# Shaping a minibinder against a DUF4304 domain

Target, a DUF4304 domain-containing protein from the Bacteroidota/Chlorobiota group: MNQIKALYKYLISYFKNDWKFKDYPLKTWNNQNAEIDELKFGASFTNWTMFVAHGNRKEVAIDNLKIQFKDYKAKNDVLPRPGKKVPIQYAESTEIEKYEDIAIDFFDEIIEMDYFSCFISDHSSLHEFDIDTLEAVEKIKSKYHIELDEDLILVDIFKQIKFASA

Starting binder, 87 residues: MFRRLNELFRKRREMTFDEFIELFVQFLKKNKDEEERKKIFFFFARVVFHIARKNGQSEENAKNVLYDAGVKFKGGEKLALEYFEKQ

Computed backbone of the complex, before any changes:
């Protein structure tokens, strides 16, 4: 039922140049076991579910979604086409994956976290972790005997570790 | 479990949040250790906030996504509230 409505909104979207709230495939549901009263009802758009709102009544959830949509549209130049699936955009990790053996050891010893339990990318830095960066920098220099840039980008650190061991 | 979840997220460019939430909840249901479930939920929360920034959505939108995920399983609403207290 929701996907049929989404297809209909998708096809009609090609005859419009400015998409408003009503042009999107609205989806509502009841959270029967919600402990927080304001979470009893949900509202979102089919195929664009990163955009969700809640309320103690269905009408409240819809009104809250309208407010969020208006704010989003005001701040963003491009809206996704109604009814079309909106895939999750992830940050690139292609470079950091080339150094996975180094990364596994580094996360275990310097960051004290399991590498595979972390969401990291080619732009991740040491500053993003809840650690004492000054202390961590001293550990890195002592263990790997490398020079570090101020931005502490993990990919760059791993590259220096690999080249220093060559 | 984290390796499978992380691999699925990175390799599925057409995954919707509904699909992402379903996989995440499946991982939570398989893990009966409450402390491990908390770690998994907090990992999910960090991913949600990162994706919201990447997709031009506000922190309030990210919080609503986390509430939506939390309401789908027992104790999840409390985990979402706990995460917000640490921000």
């Amino acid at each position: 039922m929701n996907q049929i409505k989404a297809l209909y909104k998708y096809l009609i979207s090609y005859f419009k140049n400015d998409w408003k709230f009503k042009d999107y495939p609205l989806k509502t549901w009841n959270n029967q076991n919600a402990e927080i009263d304001e979470l009893k009802f949900g509202a979102s758009f089919t195929n664009w579910t990163m955009f969700v709102a809640h309320g103690n009544r269905k009408e409240v959830a819809i009104d809250n979604l309208k407010i969020q949509f208006k704010d989003y549209k005001a701040k963003n130049d491009v809206l996704p086409r109604p009814g079309k699936k909106v895939p999750i955009q992830y940050a690139e990790s292609t470079e950091i994956e080339k150094y996975e053996d180094i990364a596994i050891d580094f996360f275990d010893e310097i960051i004290e976290m399991d590498y595979f339990s972390c969401f990291i990318s080619d732009h991740s830095s040491l500053h993003e972790f809840d650690i004492d960066t000054l202390e961590a920098v001293e550990k890195i220099k002592s263990k790997y005997h490398i020079e570090l840039d101020e931005d502490l980008i993990l990919v760059d650190i791993f590259k220096q570790i690999k080249f220093a061991s060559a | 479990m984290f390796r499978r979840l992380n691999e699925l997220f990175r390799k599925r460019r057409e995954m919707t949040f509904d699909e992402f939430i379903e996989l995440f909840v499946q991982f939570l249901k398989k893990n009966k250790d409450e402390e491990e479930r908390k770690k998994i939920f907090f990992f999910f929360a960090r991913v949600v906030f990162h994706i919201a920034r990447k997709n031009g959505q506000s922190e309030e939108n990210a919080k609503n996504v986390l509430y939506d995920a939390g309401v789908k399983f027992k104790g999840g609403e409390k985990l979402a509230l706990e995460y917000f207290e640490k921000q």

The binder's helices cover a broad site, including a stretch around target Met50, a loop carrying target Ile88 and Tyr90, a patch around target Phe119, and an edge near target Trp29 and His54. All structures and binding outcomes here are computed, not measured. Mutations are always in the binder, and each design is compared with the current lead, initially the starting binder.

## Design 1

Is predicted binding preserved with phenylalanine 43 to alanine, alanine 52 to leucine and valine 71 to threonine?

Result: No, it is predicted to be reduced. In helix 3, Ala43 cannot reach target Cys118 and Phe119 as the ring did, plausibly leaving a gap. Leu52 gains contact with target Met50 and Thr71 trades target Ala34 for Leu39, but binder Arg10 loses its hydrogen bonds.

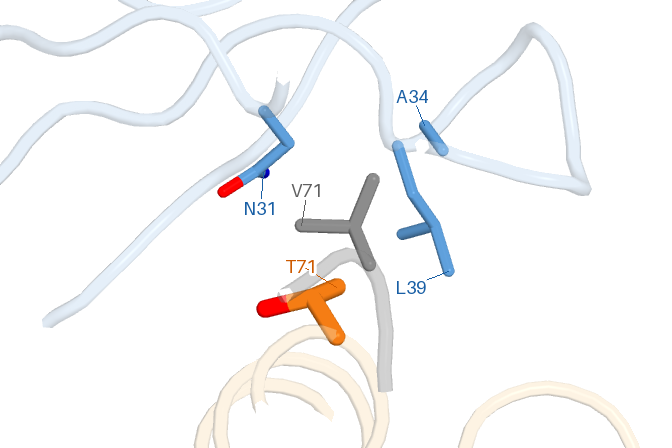
Valine 71 to threonine near target Asn31, Ala34 and Leu39, with the old side chain gray, the new one orange and the target blue. In every panel, a dashed line is a polar contact in that particular model; only those that persist from model to model count as bonds in the text.

## Design 2

In a phrase, what follows from phenylalanine 2 to arginine, aspartate 18 to phenylalanine and glutamine 57 to glutamate?

Result: A steep predicted decline. No reliable complex emerges. Phenylalanine cannot reproduce Asp18's side-chain hydrogen bond to target Thr49, and glutamate cannot donate one to target Met50's backbone as Gln57 could. Either loss may matter.

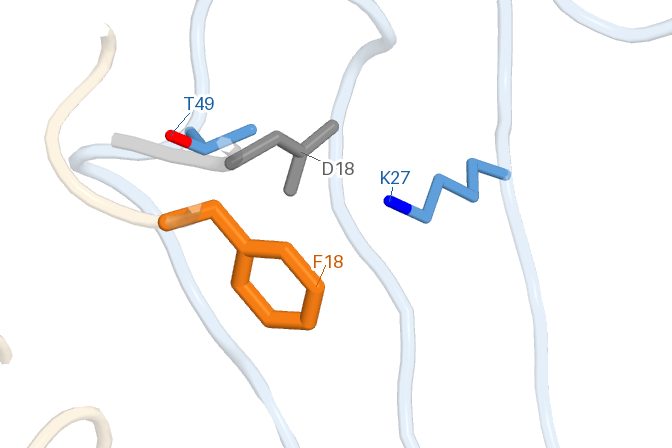
Aspartate 18 to phenylalanine near target Lys27 and Thr49.

## Design 3

Imagine the current lead with phenylalanine 9 to leucine, arginine 13 to glutamate and phenylalanine 20 to leucine. How would computed affinity compare?

Result: Predicted affinity is roughly unchanged. Leu9 shifts from target Tyr90 to Phe119, and Leu20 keeps target Ile88, so neither position seems to need a ring. Glu13 gives up the salt bridge to target Glu92 without a net penalty.

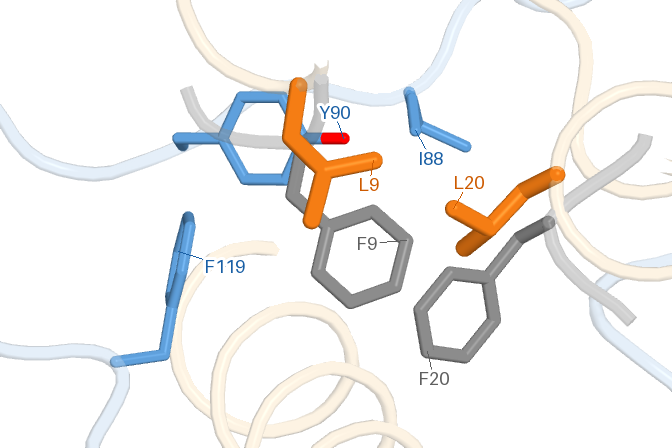
Phenylalanines 9 and 20 to leucine near target Ile88, Tyr90 and Phe119.

## Design 4

Would arginine 3 to glutamine, arginine 10 to glutamine, asparagine 64 to lysine and valine 65 to isoleucine improve the binder?

Result: Probably not; predicted binding is far worse. The binding arrangement becomes uncertain. Arg10 had hydrogen-bonded to target Ser93 and Ile120's backbone, and Asn64 to target Val52's backbone. Changing their lengths could break these links.

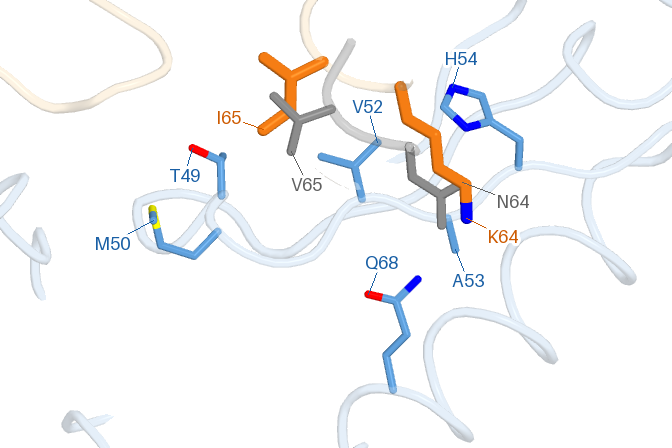
Asparagine 64 to lysine and valine 65 to isoleucine near target Met50, Val52 and His54.

## Design 5

Going by predicted binding, is a design with arginine 13 to phenylalanine, phenylalanine 43 to glutamate and glutamine 57 to tryptophan worth synthesizing?

Result: No, it is expected to bind far worse. It finds no dependable placement. Glu43 puts a charge where a ring met nonpolar target Cys118 and Phe119, and Trp57 may crowd target Met50.

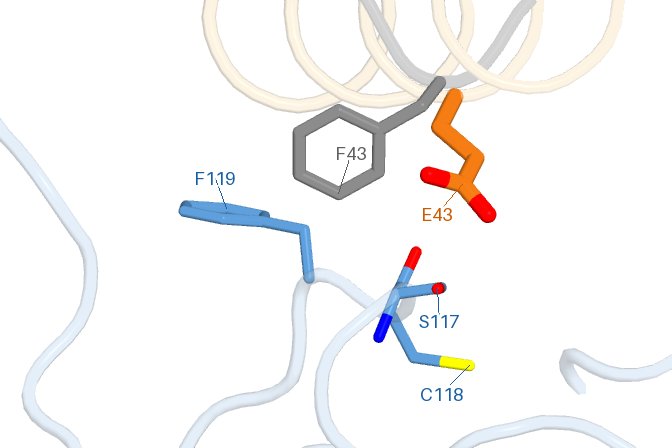
Phenylalanine 43 to glutamate, overlaid on the earlier pose, near target Ser117, Cys118 and Phe119.

## Design 6

Do arginine 10 to serine, histidine 50 to tyrosine and alanine 52 to threonine impair modelled binding?

Result: Yes, severely, in the prediction. Short Ser10 loses arginine's hold on target Ser93 and Ile120, a plausible cause. Tyr50 leaves target Phe119 for Ala91 and Ser121, while Thr52 only grazes target Met50.

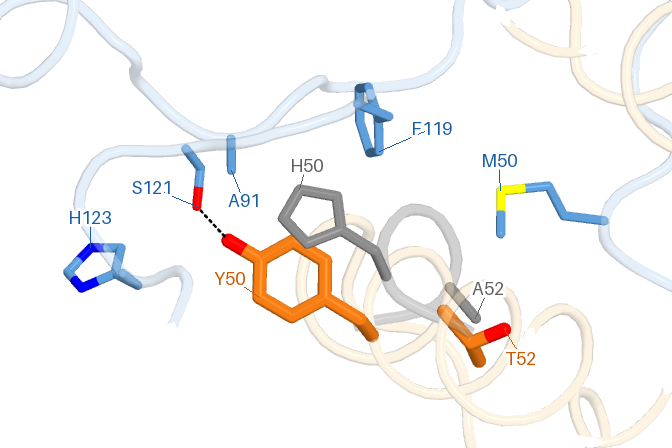
Histidine 50 to tyrosine and alanine 52 to threonine near target Met50, Ala91, Phe119 and Ser121.

## Design 7

Is computed binding preserved with phenylalanine 2 to leucine, phenylalanine 9 to leucine, glutamate 35 to lysine and valine 65 to isoleucine?

Result: Yes, predicted binding is essentially preserved. Leu2, Leu9 and Ile65 stay nonpolar and keep their target partners: Ser117, Tyr90, and Met50 with Val52, respectively. Binder position 35 makes no lasting contact either way. The current lead stays.

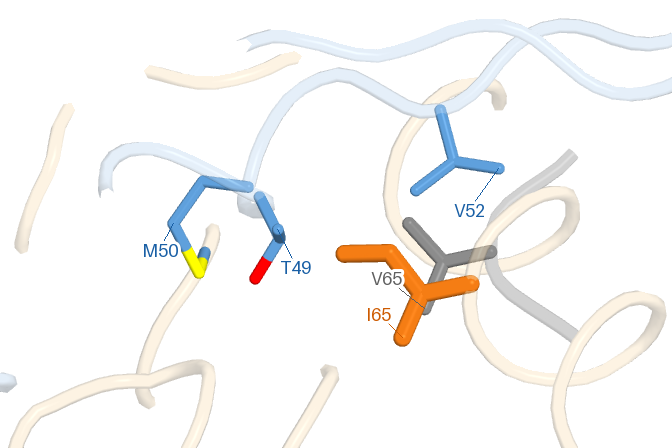
Valine 65 to isoleucine near target Thr49, Met50 and Val52.

## Design 8

In a phrase, what follows from methionine 15 to serine, asparagine 64 to threonine and glutamate 77 to lysine?

Result: A large predicted loss. No convincing complex forms. Glu77 had hydrogen-bonded to the backbone of target Glu35 and Ile36. Lysine removes a nearby like charge but cannot accept such bonds. The shorter Ser15 and Thr64 may also lose their grip on target Ile88 and Val52.

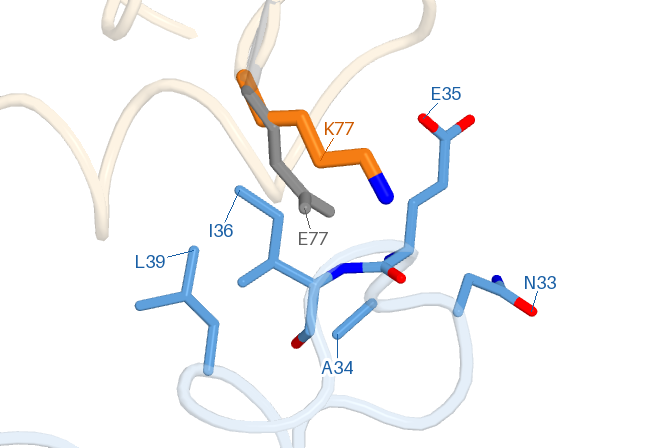
Glutamate 77 to lysine, overlaid on the earlier pose, near target Ala34, Glu35, Ile36 and Leu39.

## Design 9

Imagine the current lead with phenylalanine 20 to leucine, phenylalanine 42 to tyrosine and aspartate 68 to glutamine. How would modelled affinity compare?

Result: Predicted affinity is higher. In helix 4, Asp68 hydrogen-bonded only to target His54. Glutamine, longer and able to both donate and accept, also bonds to target Trp29 and Asn31. Tyr42 newly touches target Asp130, and Leu20 keeps target Ile88. Credit cannot be divided, and all three carry forward into the new lead.

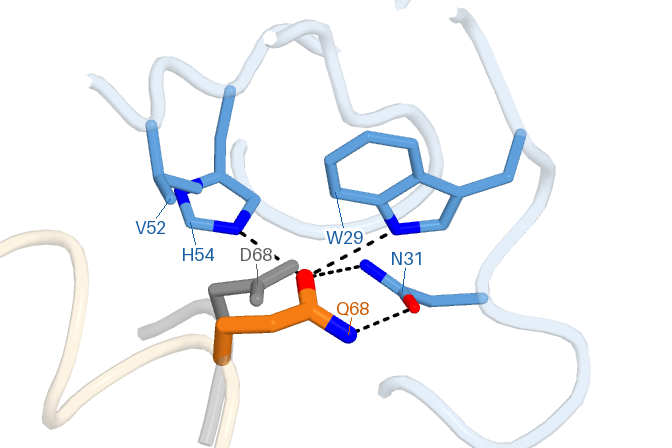
Aspartate 68 to glutamine near target Trp29, Asn31, Val52 and His54.

## Design 10

Would phenylalanine 17 to arginine, leucine 20 to glutamate and lysine 38 to arginine improve the binder?

Result: Probably not; the prediction is much worse. The binder has no credible docking position. Two helix 2 residues that lay against target Thr49, Met50 and Ile88 become charged, and burying charge is likely costly.

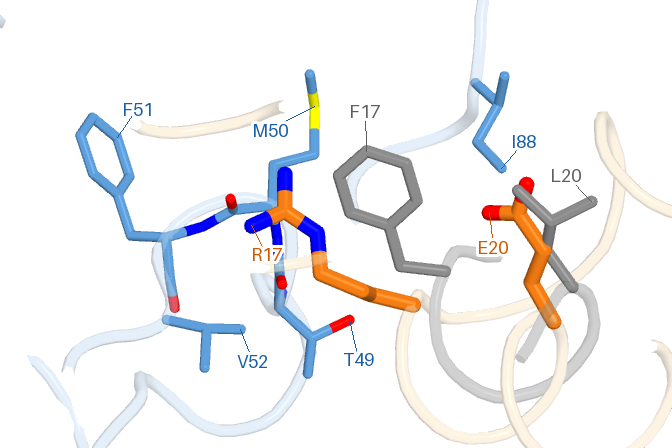
Phenylalanine 17 to arginine and leucine 20 to glutamate, overlaid on the earlier pose, near target Thr49, Met50 and Ile88.

## Design 11

Is a design with arginine 3 to lysine, glutamate 19 to isoleucine, phenylalanine 43 to leucine and lysine 54 to tryptophan worth synthesizing, judging by its predicted affinity?

Result: No, predicted binding is far weaker. The pose is unresolved, leaving the cause open. Bulky Trp54 may not fit where slender lysine lay along target Gln89, Tyr90 and Ala91, and Leu43 offers target Phe119 less surface.

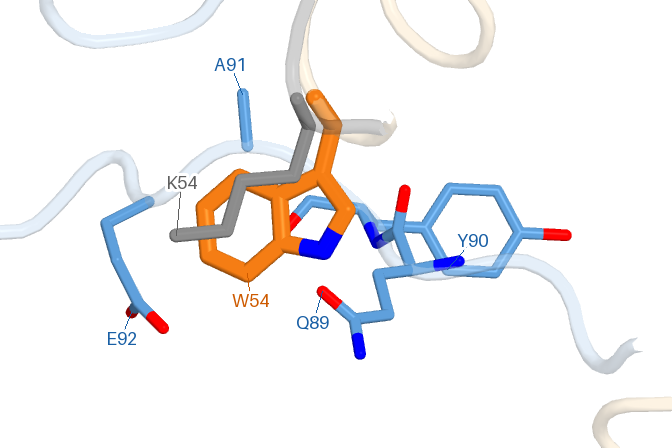
Lysine 54 to tryptophan, overlaid on the earlier pose, near target Gln89, Tyr90 and Ala91.

## Design 12

Do phenylalanine 9 to leucine, methionine 15 to leucine, phenylalanine 17 to methionine and lysine 38 to arginine impair computed binding?

Result: No, they improve predicted binding. Flexible Met17 keeps target Thr49 and Met50, reaches target Ile88 and adds a backbone hydrogen bond to Thr49, suggesting a closer fit. Leu15 retains the backbone pairing with target Ile88, and Leu9 keeps target Phe119. Arg38 loses lysine's salt bridge to target Asp130. All four carry forward as the current lead.

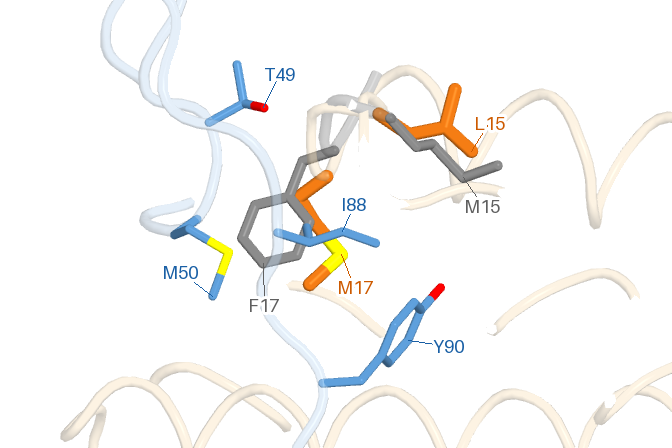
Phenylalanine 17 to methionine and methionine 15 to leucine near target Thr49, Met50, Ile88 and Tyr90.

## Design 13

Is modelled binding preserved with arginine 13 to glutamate, isoleucine 51 to valine and valine 71 to phenylalanine?

Result: No, predicted binding falls. Val51, one carbon shorter, keeps target Ile88 and Tyr90 but loses Met50. Glu13 again forfeits the bridge to target Glu92, though Design 3 tolerated that. Phe71 adds contact with target Ala34.

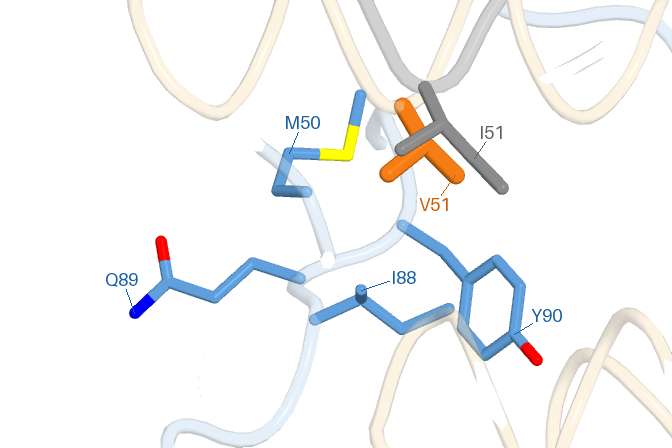
Isoleucine 51 to valine near target Met50, Ile88 and Tyr90.

## Design 14

In a phrase, what follows from leucine 9 to tryptophan, lysine 54 to methionine, asparagine 55 to lysine and glutamine 68 to aspartate?

Result: A sharp predicted drop. Asp68 loses the bonds to target Trp29 and Asn31, consistent with Design 9. Met54 retains only target Tyr90, and Lys55 leaves target Met50. Trp9 touches more of the target without rescuing the design.

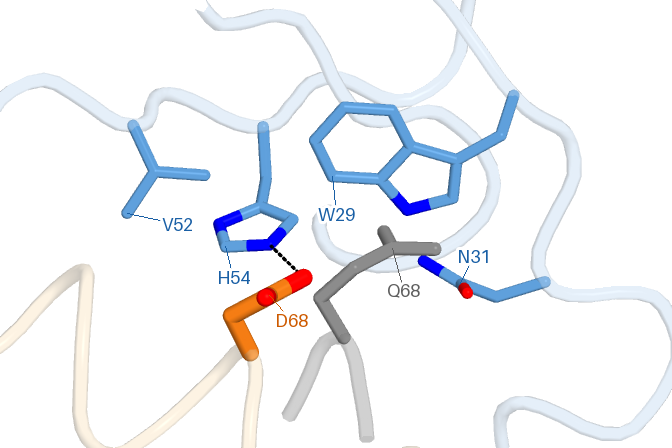
Glutamine 68 to aspartate near target Trp29, Asn31, Val52 and His54.

## Design 15

Imagine the current lead with arginine 12 to lysine, methionine 17 to alanine, histidine 50 to aspartate and glutamine 57 to valine. How would expected affinity compare?

Result: Predicted affinity is lower. Ala17 falls short of target Ile88, and Val57 loses the hydrogen bond to target Met50's backbone. Asp50 gains a bond to target Ser121 but gives up Tyr90 and the bond to Phe119's backbone. Position 12 remains peripheral.

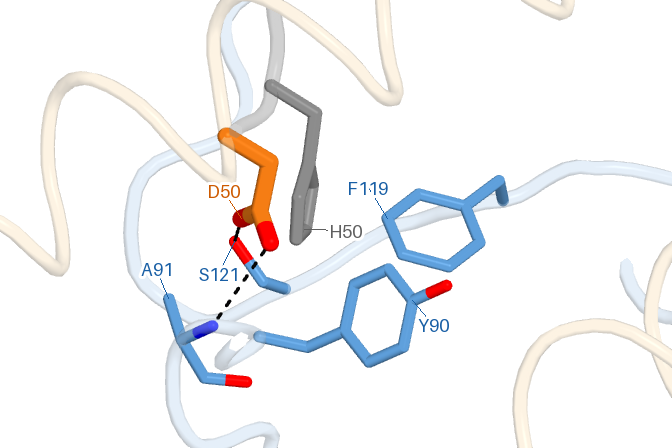
Histidine 50 to aspartate near target Tyr90, Ala91, Phe119 and Ser121.

## Design 16

Would asparagine 6 to methionine, threonine 16 to serine, lysine 54 to glutamate and glutamate 77 to leucine improve the binder?

Result: Probably not; predicted binding is worse. Nonpolar Met6 and Leu77 keep some packing but lose hydrogen bonds to the target backbone, at Phe116 and at Glu35 and Ile36 respectively. Ser16 leaves target Lys85, and Glu54 exchanges target Gln89 and Tyr90 for a bond to His123.

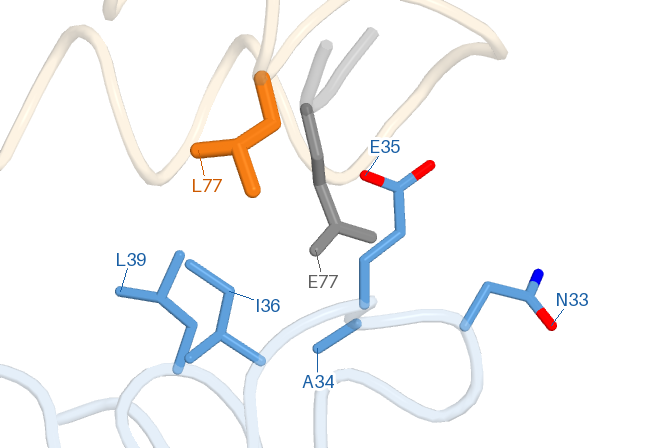
Glutamate 77 to leucine near target Ala34, Glu35, Ile36 and Leu39.

## Design 17

Going by predicted binding, is a design with arginine 10 to methionine, glutamate 19 to aspartate, isoleucine 51 to phenylalanine and asparagine 61 to leucine worth synthesizing?

Result: No, it is expected to bind much worse. Met10 still touches target Phe119 but loses arginine's bonds to the backbone of target Ala91 and Ile120. Asp19 loses the salt bridge to target Lys85, Phe51 loses target Met50, and Leu61 cannot hydrogen-bond to target Gln68.

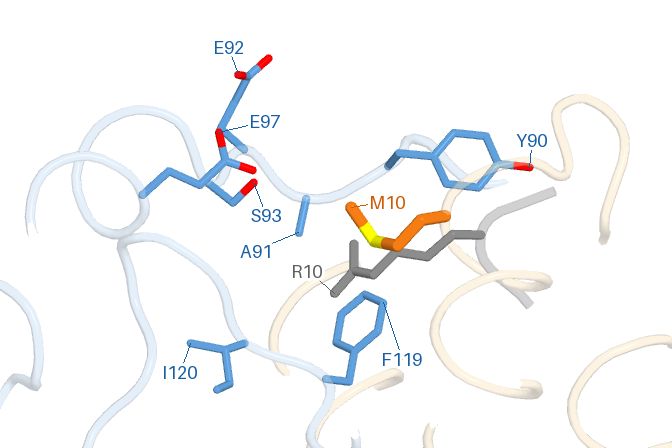
Arginine 10 to methionine near target Ala91, Phe119 and Ile120.

## What this target wants

The best overall is Design 12, predicted to bind far better than the start: MFRRLNELLRKRRELTMDELIELFVQFLKKNKDEEERRKIFYFFARVVFHIARKNGQSEENAKNVLYQAGVKFKGGEKLALEYFEKQ

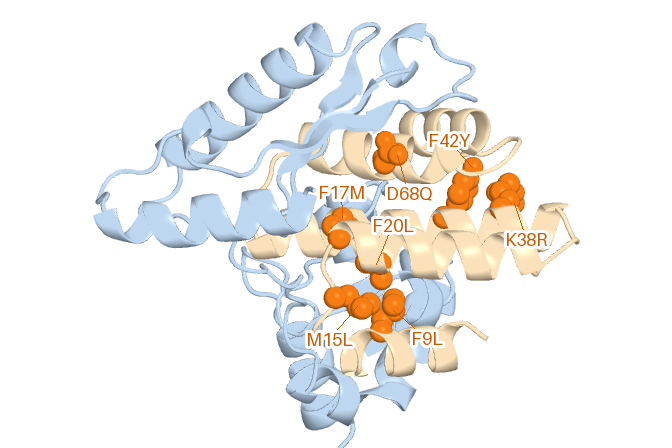
The final complex, with the target pale blue, the binder pale orange and side chains changed from the start as orange spheres.

Because mutations came in groups, these preferences are inferences. The predictions favor nonpolar side chains of suitable size at the center: binder Met17, Leu20 and Ile51 over target Met50 and Ile88, and Phe43 against target Phe119. Leucine suffices at binder positions 9, 15 and 20.

They also favor polar groups that reach their partners. Binder Gln68 links target Trp29, Asn31 and His54, while binder Arg10, His50, Gln57, Asn64 and Glu77 bond to the target backbone. Every design replacing Arg10 is predicted to fare far worse, and those altering binder Lys54, which lies along target Gln89 to Ala91, all decline.

The predictions disfavor charges at binder positions 17, 20 and 43, shrinking or enlarging Ile51, and trading hydrogen bonds to the backbone for nonpolar bulk.